# Replacements in an antibody Fv directed at a Pseudomonas lipocalin-like protein

Target, a lipocalin-like domain-containing protein from Pseudomonas: MVHQADLPGNWRKQEQTTGAEQYAATLRFEKNGLYVGTAEPAGAFTWWDQGTWEIRGPTTLALSTANDEVVSYRFELVGDELRITDADGRSVRYRRGD

Starting Fv, with heavy (HC) and light (LC) chains each numbered sequentially: VH: EVQLVESGGGLMRPGGSLKLSCAASGFTFSRYFMSWVRQTPEKRLEWVAYITMIENITYYADTEKGRFTISRDNAKNTLYLQLSSLKIEDTAMYYCVRDNRGHRPFKYWGQGTSVTVSS VL: DIKMTQSPSSMYASLGERVTFTCKASQDVYGIVSWFQQRPGKSPKTLIYRSNKLADGVPSRFSGSGSGQDYSLTISSLEYEDMGVYFCLQGYLMPFTFGGGTKLELK

Co-folded model of the target and the binder:
């Protein structure tokens, strides 16, 4: 069980489904409710560039996205693995880093 | 309403320096990425630089990096572009734009400030 | 750098005509393409973003389409106020790059 207290930290993308290429390569969630994401190569487009985050339910993560919209995603956090899934079923899996 | 007003352009000689300013109003300035875009006398549009809203991370189009510096002062709602080592090719109208992150649609554009570099 | 190619540099059309502008990217830009209109003496105005999304306040006669490397902007029925230069932009990879523009002139 977890989950909100374990989200802060650094996360690096490990795999993704087709169509999820524009979700961030890395994410940093801060305890203050802010996040910063990066793309590869640096400066390329990503939906999760910078913004706010909030856990809104046991499996719901809200992120402010590049479109100035707050979007709710389904998330699963188990140990050092984080999976985020959008409304269209596209998903990205991250591993906690340092 | 969103307003972006550039200033600081002028006539310069090659090798000179100039600092452009953009006064922003009508939106929460600190919550947006900002860009500079220029238009040459031949009417070509060129993205110059942008700056992010968290940690003020900067990116530049010019591969000779270091001649231009983008910065912002969120307390003054002002975006800056420092132009150094000016070349004749830098002659352009310089636009301040609110960068709608991710899409780069440049939805709101200022009226521009003119920079002319000639010998 | 990703090159955005707009051709021809000028296009002639009559009022009421359907007009299509094209823009080709040198590689896939995943739909991260915007279109702008510029009238003489004015700043550019955003018409379309994300290849097919109409910006607020833009008349519904404008539409965009495309994917991969090939993108287009269409005016369904040309009006006098539509004269000007049309630019595309890819915002996928730095440096972000504009096409060279297509000038729309009244026939």
């Amino acid at each position: 069980m977890v989950h909100q207290a374990d989200l802060p930290g650094n996360w690096r993308k490990q795999e993704q489904t087709t169509g999820a290429e524009q979700y961030a390569a890395t994410l940093r969630f801060e305890k203050n409710g802010l996040y910063v994401g990066t793309a590869e190569p640096a400066g390329a487009f990503t939906w999760w560039d910078q913004g706010t985050w909030e856990i809104r339910g046991p499996t719901t993560l809200a992120l402010s996205t590049a479109n100035d919209e707050v979007v709710s995603y389904r998330f699963e956090l188990v140990g050092d693995e984080l999976r985020i899934t959008d409304a269209d079923g596209r998903s990205v899996r991250y591993r906690r880093g340092d | 309403e969103v307003q972006l007003v550039e200033s600081g352009g002028g006539l310069m000689r090659p090798g000179g320096s100039l600092k452009l300013s953009c006064a922003a109003s009508g939106f929460t300035f600190s919550r947006y990425f900002m860009s500079w875009v220029r238009q040459t006398p031949e009417k070509r549009l060129e993205w110059v630089a942008y700056i992010t809203m968290i940690e003020n991370i900067t990116y530049y189009a010019d591969t000779e990096k270091g001649r231009f510096t983008i910065s912002r002062d969120n307390a003054k709602n002002t975006l800056y572009l420092q132009l150094s080592s000016l070349k004749i090719e830098d002659t352009a109208m310089y636009y301040c734009v609110r960068d709608n992150r991710g899409h780069r649609p440049f939805k709101y554009w200022g009226q521009g400030t003119s920079v002319t570099v000639s010998s | 750098d990703i090159k955005m190619t707009q051709s021809p540099s000028s296009m002639y059309a009559s009022l009421g005509e359907r007009v299509t502008f094209t823009c080709k990217a040198s590689q896939d830009v995943y739909g991260i393409v915007s279109w702008f209109q510029q009238r003489p003496g004015k700043s550019p105005k955003t018409l379309i973003y994300r290849s097919n999304k109409l910006a607020d306040g833009v008349p519904s006669r404008f539409s965009g389409s495309g994917s991969g490397q090939d993108y287009s902007l269409t005016i369904s029925s040309l009006e006098y106020e539509d004269m000007g230069v049309y630019f595309c932009l890819q915002g996928y990879l730095m440096p972000f790059t504009f096409g060279g523009g297509t000038k729309l002139e009244l026939k």

All structures and effects on binding described here are computational predictions, not laboratory measurements.

## HC Tyr32Asp

The calculation favors HC Tyr32Asp, in CDR-H1, over the starting design. The tyrosine rests against target loop residue Asp68, whereas the shorter aspartate has no persistent partner, so the contacts do not explain the gain. This mutant becomes the template, the best design so far, on which subsequent mutants are built and against which they are compared.

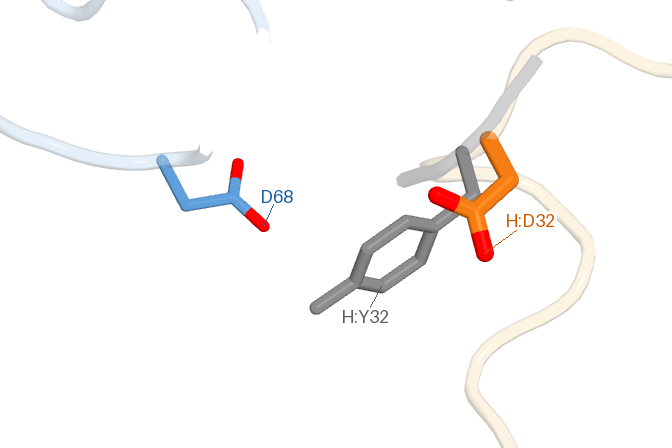
HC Tyr32Asp beside target Asp68, with the old side chain gray, the new one orange and the target blue. Dashes in these pictures mark polar contacts in a single prediction; the text goes by what most predictions agree on, which may be fewer bonds.

## HC Arg101Thr

HC Arg101Thr, in CDR-H3, is strongly disfavored. In the template, the arginine hydrogen-bonds to the backbone of target Ala44 and forms a salt bridge with target Asp49. The mutant cannot be placed reliably on the target, plausibly because threonine lacks both the reach and the charge.

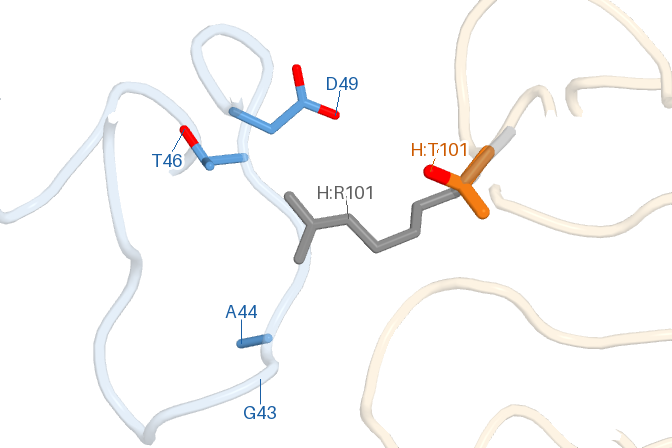
HC Arg101Thr with target Gly43, Ala44, Thr46 and Asp49.

## HC Arg101Leu and HC Gly102Trp

Together, HC Arg101Leu and HC Gly102Trp are strongly disfavored by the calculation, and no dependable binding mode emerges. Leucine cannot reproduce the arginine's polar bonds to target Ala44 and Asp49, while tryptophan adds bulk where glycine only grazes target Phe45. Either replacement could be responsible.

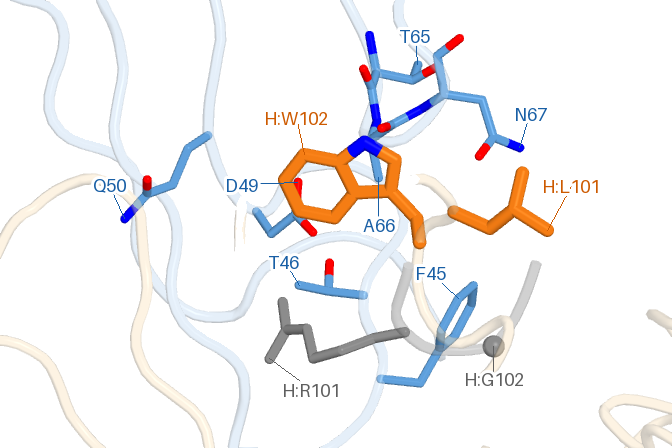
HC Arg101Leu and Gly102Trp overlaid on the template pose, with target residues including Phe45, Asp49 and Gln50.

## LC Tyr92His

In CDR-L3, LC Tyr92His is heavily disfavored. The tyrosine shares a main-chain hydrogen bond with target Phe45, and the mutant's placement is uncertain. Histidine has the same backbone groups, so that bond alone offers no explanation; the larger ring may help position the loop.

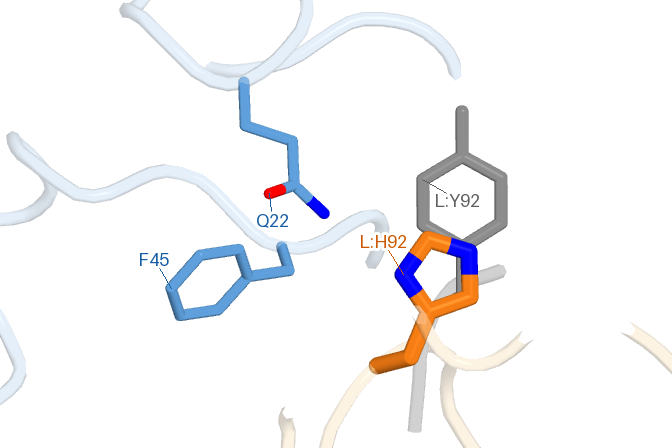
LC Tyr92His with target Gln22 and Phe45.

## HC Arg101Met

The calculation strongly disfavors HC Arg101Met and finds no convincing arrangement for the complex. Methionine is long and flexible, but can neither donate a side-chain hydrogen bond to target Ala44 nor pair with target Asp49. Length without the guanidinium group appears insufficient.

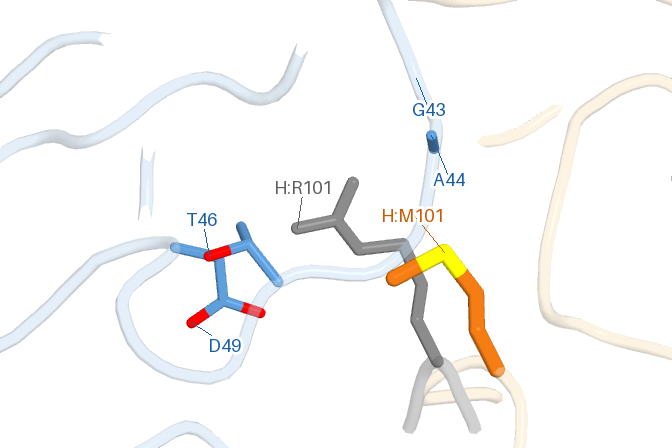
HC Arg101Met overlaid on the template pose, with target Gly43, Ala44, Thr46 and Asp49.

## HC Met53Phe and LC Met94Phe

The combination of HC Met53Phe in CDR-H2 and LC Met94Phe in CDR-L3 is strongly favored. Each phenylalanine keeps the methionine's contacts: HC Phe53 lies against target Gln50 and bonds to it through its own backbone, while LC Phe94 covers target Gly43. HC Arg101 also gains contact with target Phe45.

Rigid rings may fit these surfaces better than flexible chains, although this mutant does not separate their contributions. Both replacements enter the template.

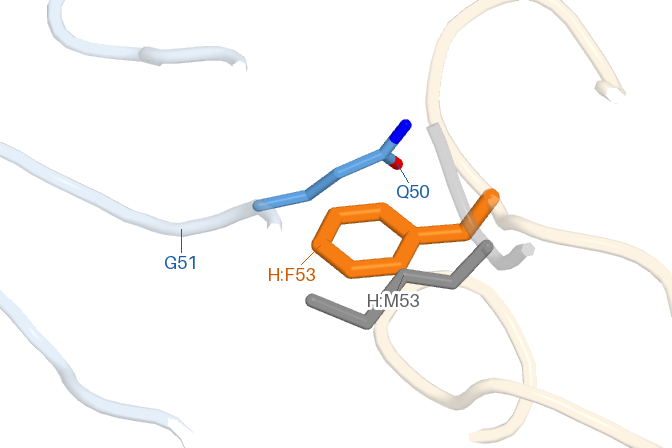
HC Met53Phe with target Gln50 and Gly51.

## HC Glu55Gly and LC Tyr30Glu

Pairing HC Glu55Gly with LC Tyr30Glu is strongly disfavored. In the template, HC Glu55 of CDR-H2 forms a salt bridge with target Arg28, despite the nearby negative charge of target Glu30, and LC Tyr30 of CDR-L1 leans on target Gln22. Removing the bridging carboxylate, the aromatic ring or both could explain why the mutant has no well-defined position.

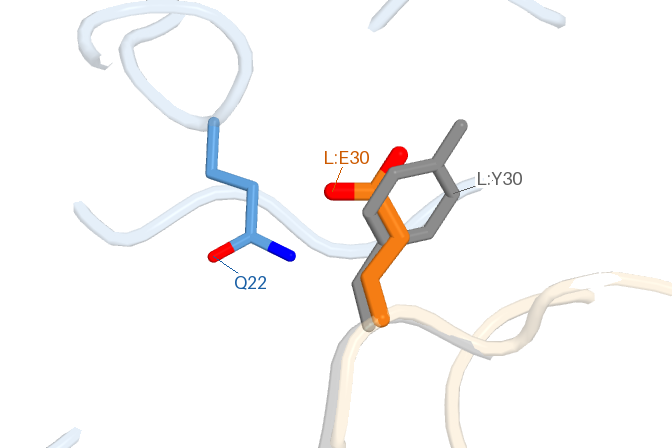
LC Tyr30Glu overlaid on the template pose, beside target Gln22.

## HC Arg101Trp and LC Tyr92Met

The mutant carrying HC Arg101Trp and LC Tyr92Met is disfavored by a wide margin. Tryptophan still meets target Phe45 but loses the hydrogen bond that arginine makes, in this template, to the backbone of target Gly43. LC Met92 retains the main-chain bond to target Phe45 but gives up the tyrosine's packing against Ala44 and Phe45. A new salt bridge between HC Arg104 and target Asp68 apparently fails to compensate.

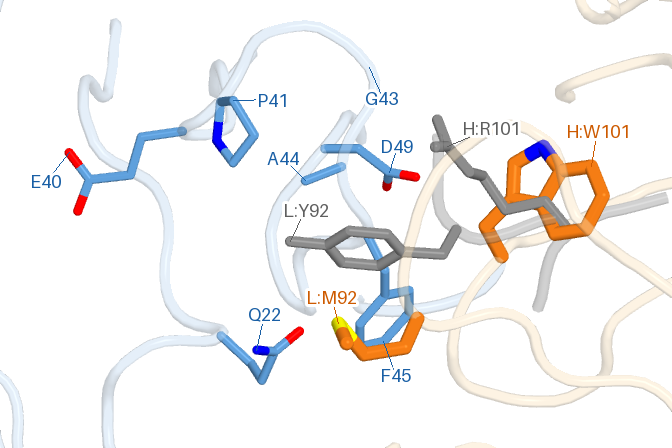
HC Arg101Trp and LC Tyr92Met, with target residues including Gly43, Ala44, Phe45 and Asp49.

## LC Gly91Pro

LC Gly91Pro is favored by the calculation and joins the template. Both glycine and proline make only marginal contact with target Phe45, and the changes appear elsewhere. HC Asp32 and the backbones of HC Thr28 and HC Arg31 gain hydrogen bonds to target Asn67, while HC His103 loses contact with target Ala66. Proline may stiffen CDR-L3 and subtly adjust how the whole Fv sits.

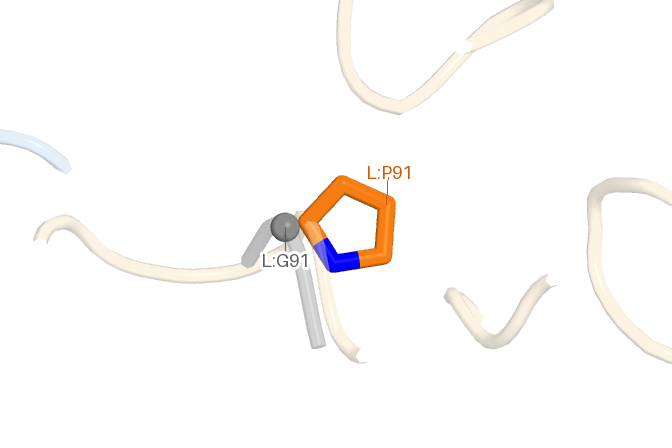
LC Gly91Pro, with no target residue near enough to be drawn.

## HC Thr52Asn

The CDR-H2 replacement HC Thr52Asn is strongly disfavored. Asparagine preserves threonine's contact with target Gln50 and adds a hydrogen bond to it, as does HC Tyr50. HC Phe53 also reaches target Leu34, and HC Tyr59 reaches target Gly43. However, the bonds from CDR-H1 to target Asn67 disappear, suggesting that the local gains come at the expense of a more valuable anchor.

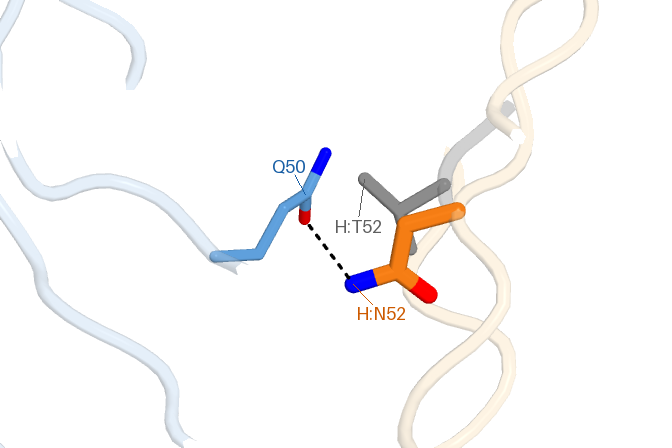
HC Thr52Asn beside target Gln50.

## HC Arg101Ser and LC Tyr92Met

The calculation heavily disfavors HC Arg101Ser combined with LC Tyr92Met, leaving the binding mode unresolved. In the template, the arginine now bonds to the backbones of target Gly43 and Ala44, and the tyrosine lies against target Ala44 and Phe45. Serine is probably too short to substitute, and methionine offers no ring, so both may undermine recognition of the same loop.

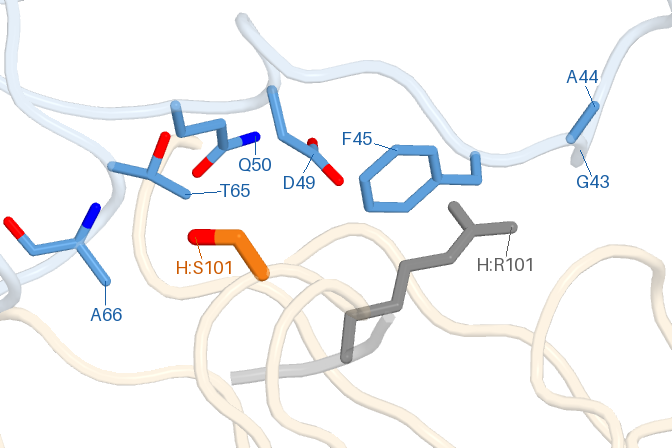
HC Arg101Ser overlaid on the template pose, with target residues including Gly43, Ala44, Phe45 and Asp49.

## HC Phe53Arg and HC Glu55Phe

Introduced together, HC Phe53Arg and HC Glu55Phe are strongly disfavored. HC Arg53 trades packing against target Gln50 and Ala66 for hydrogen bonds to the backbones of target Gln50 and Thr65. HC Phe55 contacts target Leu34 and Gln50 but cannot form the salt bridge with target Arg28.

The Fv shifts, losing the CDR-H1 bonds to target Asn67 and bringing HC Asp32 near the like-charged target Asp68. These costs seem to outweigh the new contacts.

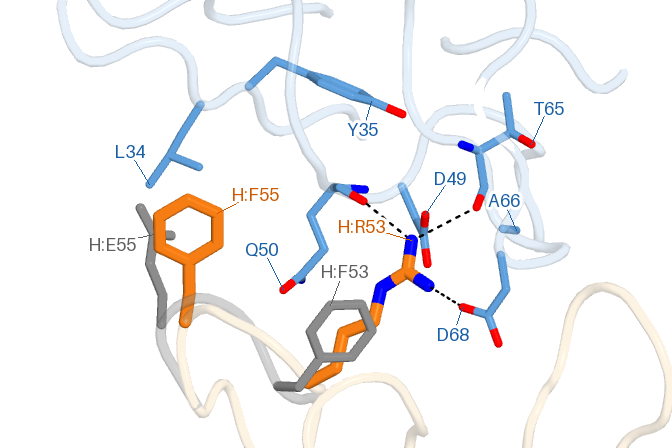
HC Phe53Arg and Glu55Phe, with the template overlaid on the mutant pose, near target residues including Leu34, Gln50, Thr65 and Ala66.

## HC Phe53Met

The reversion HC Phe53Met is disfavored. Methionine keeps the backbone bond to target Gln50 and the packing against Gln50 and Ala66, and even adds target Gly51, so lost contacts are not the explanation. Because it isolates the position, this mutant indicates that phenylalanine contributes in its own right, perhaps through its rigidity.

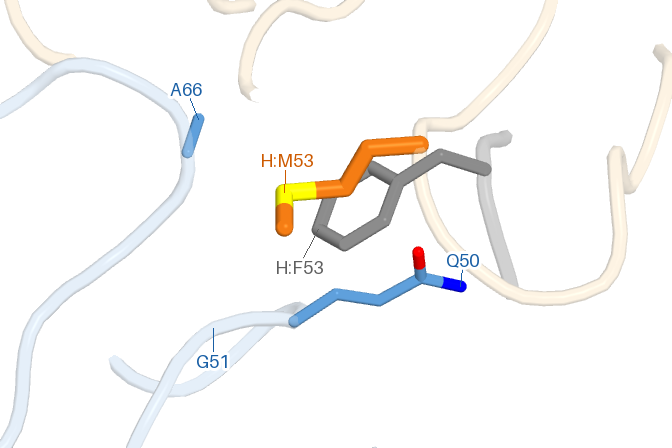
HC Phe53Met with target Gln50, Gly51 and Ala66.

## HC Arg101Tyr

HC Arg101Tyr is strongly disfavored by the calculation, which yields no trustworthy placement. Tyrosine can donate a hydrogen bond, but a hydroxyl on a stiff ring probably cannot engage the backbones of target Gly43 and Ala44 as arginine does.

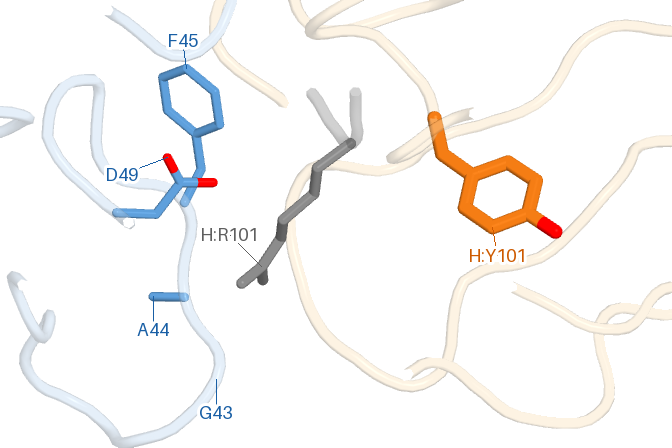
HC Arg101Tyr with target Gly43, Ala44, Phe45 and Asp49.

## HC Asn100Pro

The calculation is essentially indifferent to HC Asn100Pro in CDR-H3, and the template keeps its asparagine. Target Asp68 loses both its hydrogen bond from this position and its salt bridge with HC Arg104, and proline finds no lasting partner. The backbone of LC Tyr30 gains a bond to target Gln22. Either this compensates or the lost contacts contribute little.

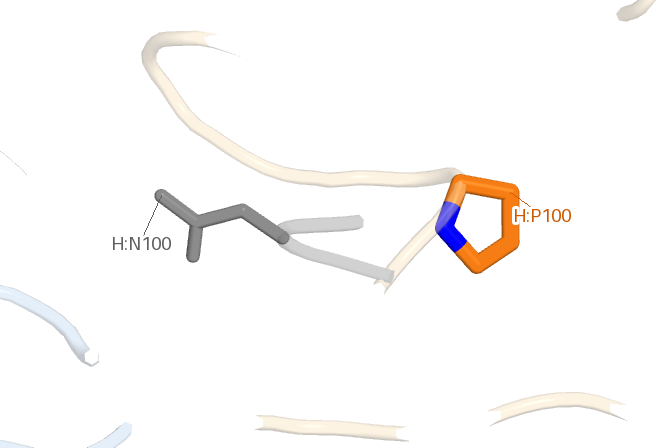
HC Asn100Pro, with the template overlaid on the mutant pose and no target residue close enough to draw.

## LC Ile32Phe and LC Pro91Leu

LC Ile32Phe with LC Pro91Leu is disfavored. In CDR-L1, phenylalanine extends isoleucine's contact with target Phe45 to Gln22 and Trp47, while leucine, like proline, only brushes Phe45. HC Arg98 gains a salt bridge with target Asp68, but HC Thr28 and HC Arg31 lose their bonds to target Asn67, and HC Phe33 leaves target Ala66. Added bulk or the loss of proline's constraint may alter how the heavy chain sits.

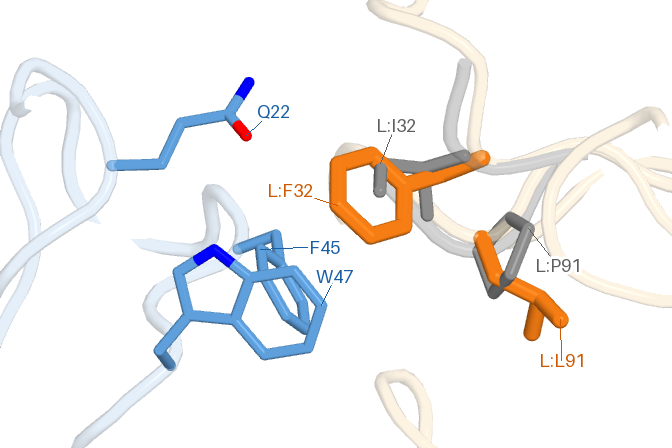
LC Ile32Phe and Pro91Leu with target Gln22, Phe45 and Trp47.

## HC Tyr32Asp, HC Met53Phe, LC Gly91Pro and LC Met94Phe combined

The best design carries these four replacements. It is strongly favored over the starting Fv, and its interface is predicted with confidence.

Final sequence: VH: EVQLVESGGGLMRPGGSLKLSCAASGFTFSRDFMSWVRQTPEKRLEWVAYITFIENITYYADTEKGRFTISRDNAKNTLYLQLSSLKIEDTAMYYCVRDNRGHRPFKYWGQGTSVTVSS VL: DIKMTQSPSSMYASLGERVTFTCKASQDVYGIVSWFQQRPGKSPKTLIYRSNKLADGVPSRFSGSGSGQDYSLTISSLEYEDMGVYFCLQPYLFPFTFGGGTKLELK

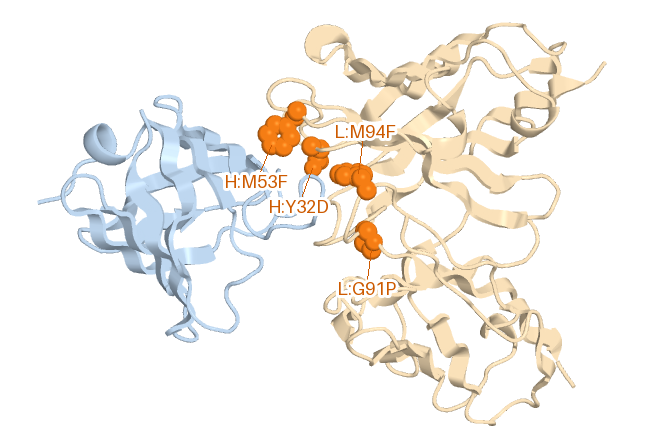
The whole final complex, with the target pale blue, the binder pale orange and side chains that differ from the start as orange spheres.

The predictions favor a binder that engages three parts of this target. At the Gly43–Phe45 loop, they call for arginine at HC 101, a long, charged donor to the target backbone; every mutant lacking it is strongly disfavored. Beside it they prefer tyrosine at LC 92, and they accommodate phenylalanine at LC 94, which is never tested alone. Around the strand residue Gln50, they favor threonine over asparagine at HC 52 and an aromatic ring at HC 53. Glutamate at HC 55 pairs with target Arg28, although its individual value is not isolated. At Asn67, they favor hydrogen bonds from CDR-H1, including HC Asp32, which appear once proline occupies LC 91.

The changes to avoid, by these predictions, are those that remove HC Arg101 or LC Tyr92, and those that add contacts elsewhere while drawing CDR-H1 away from target Asn67.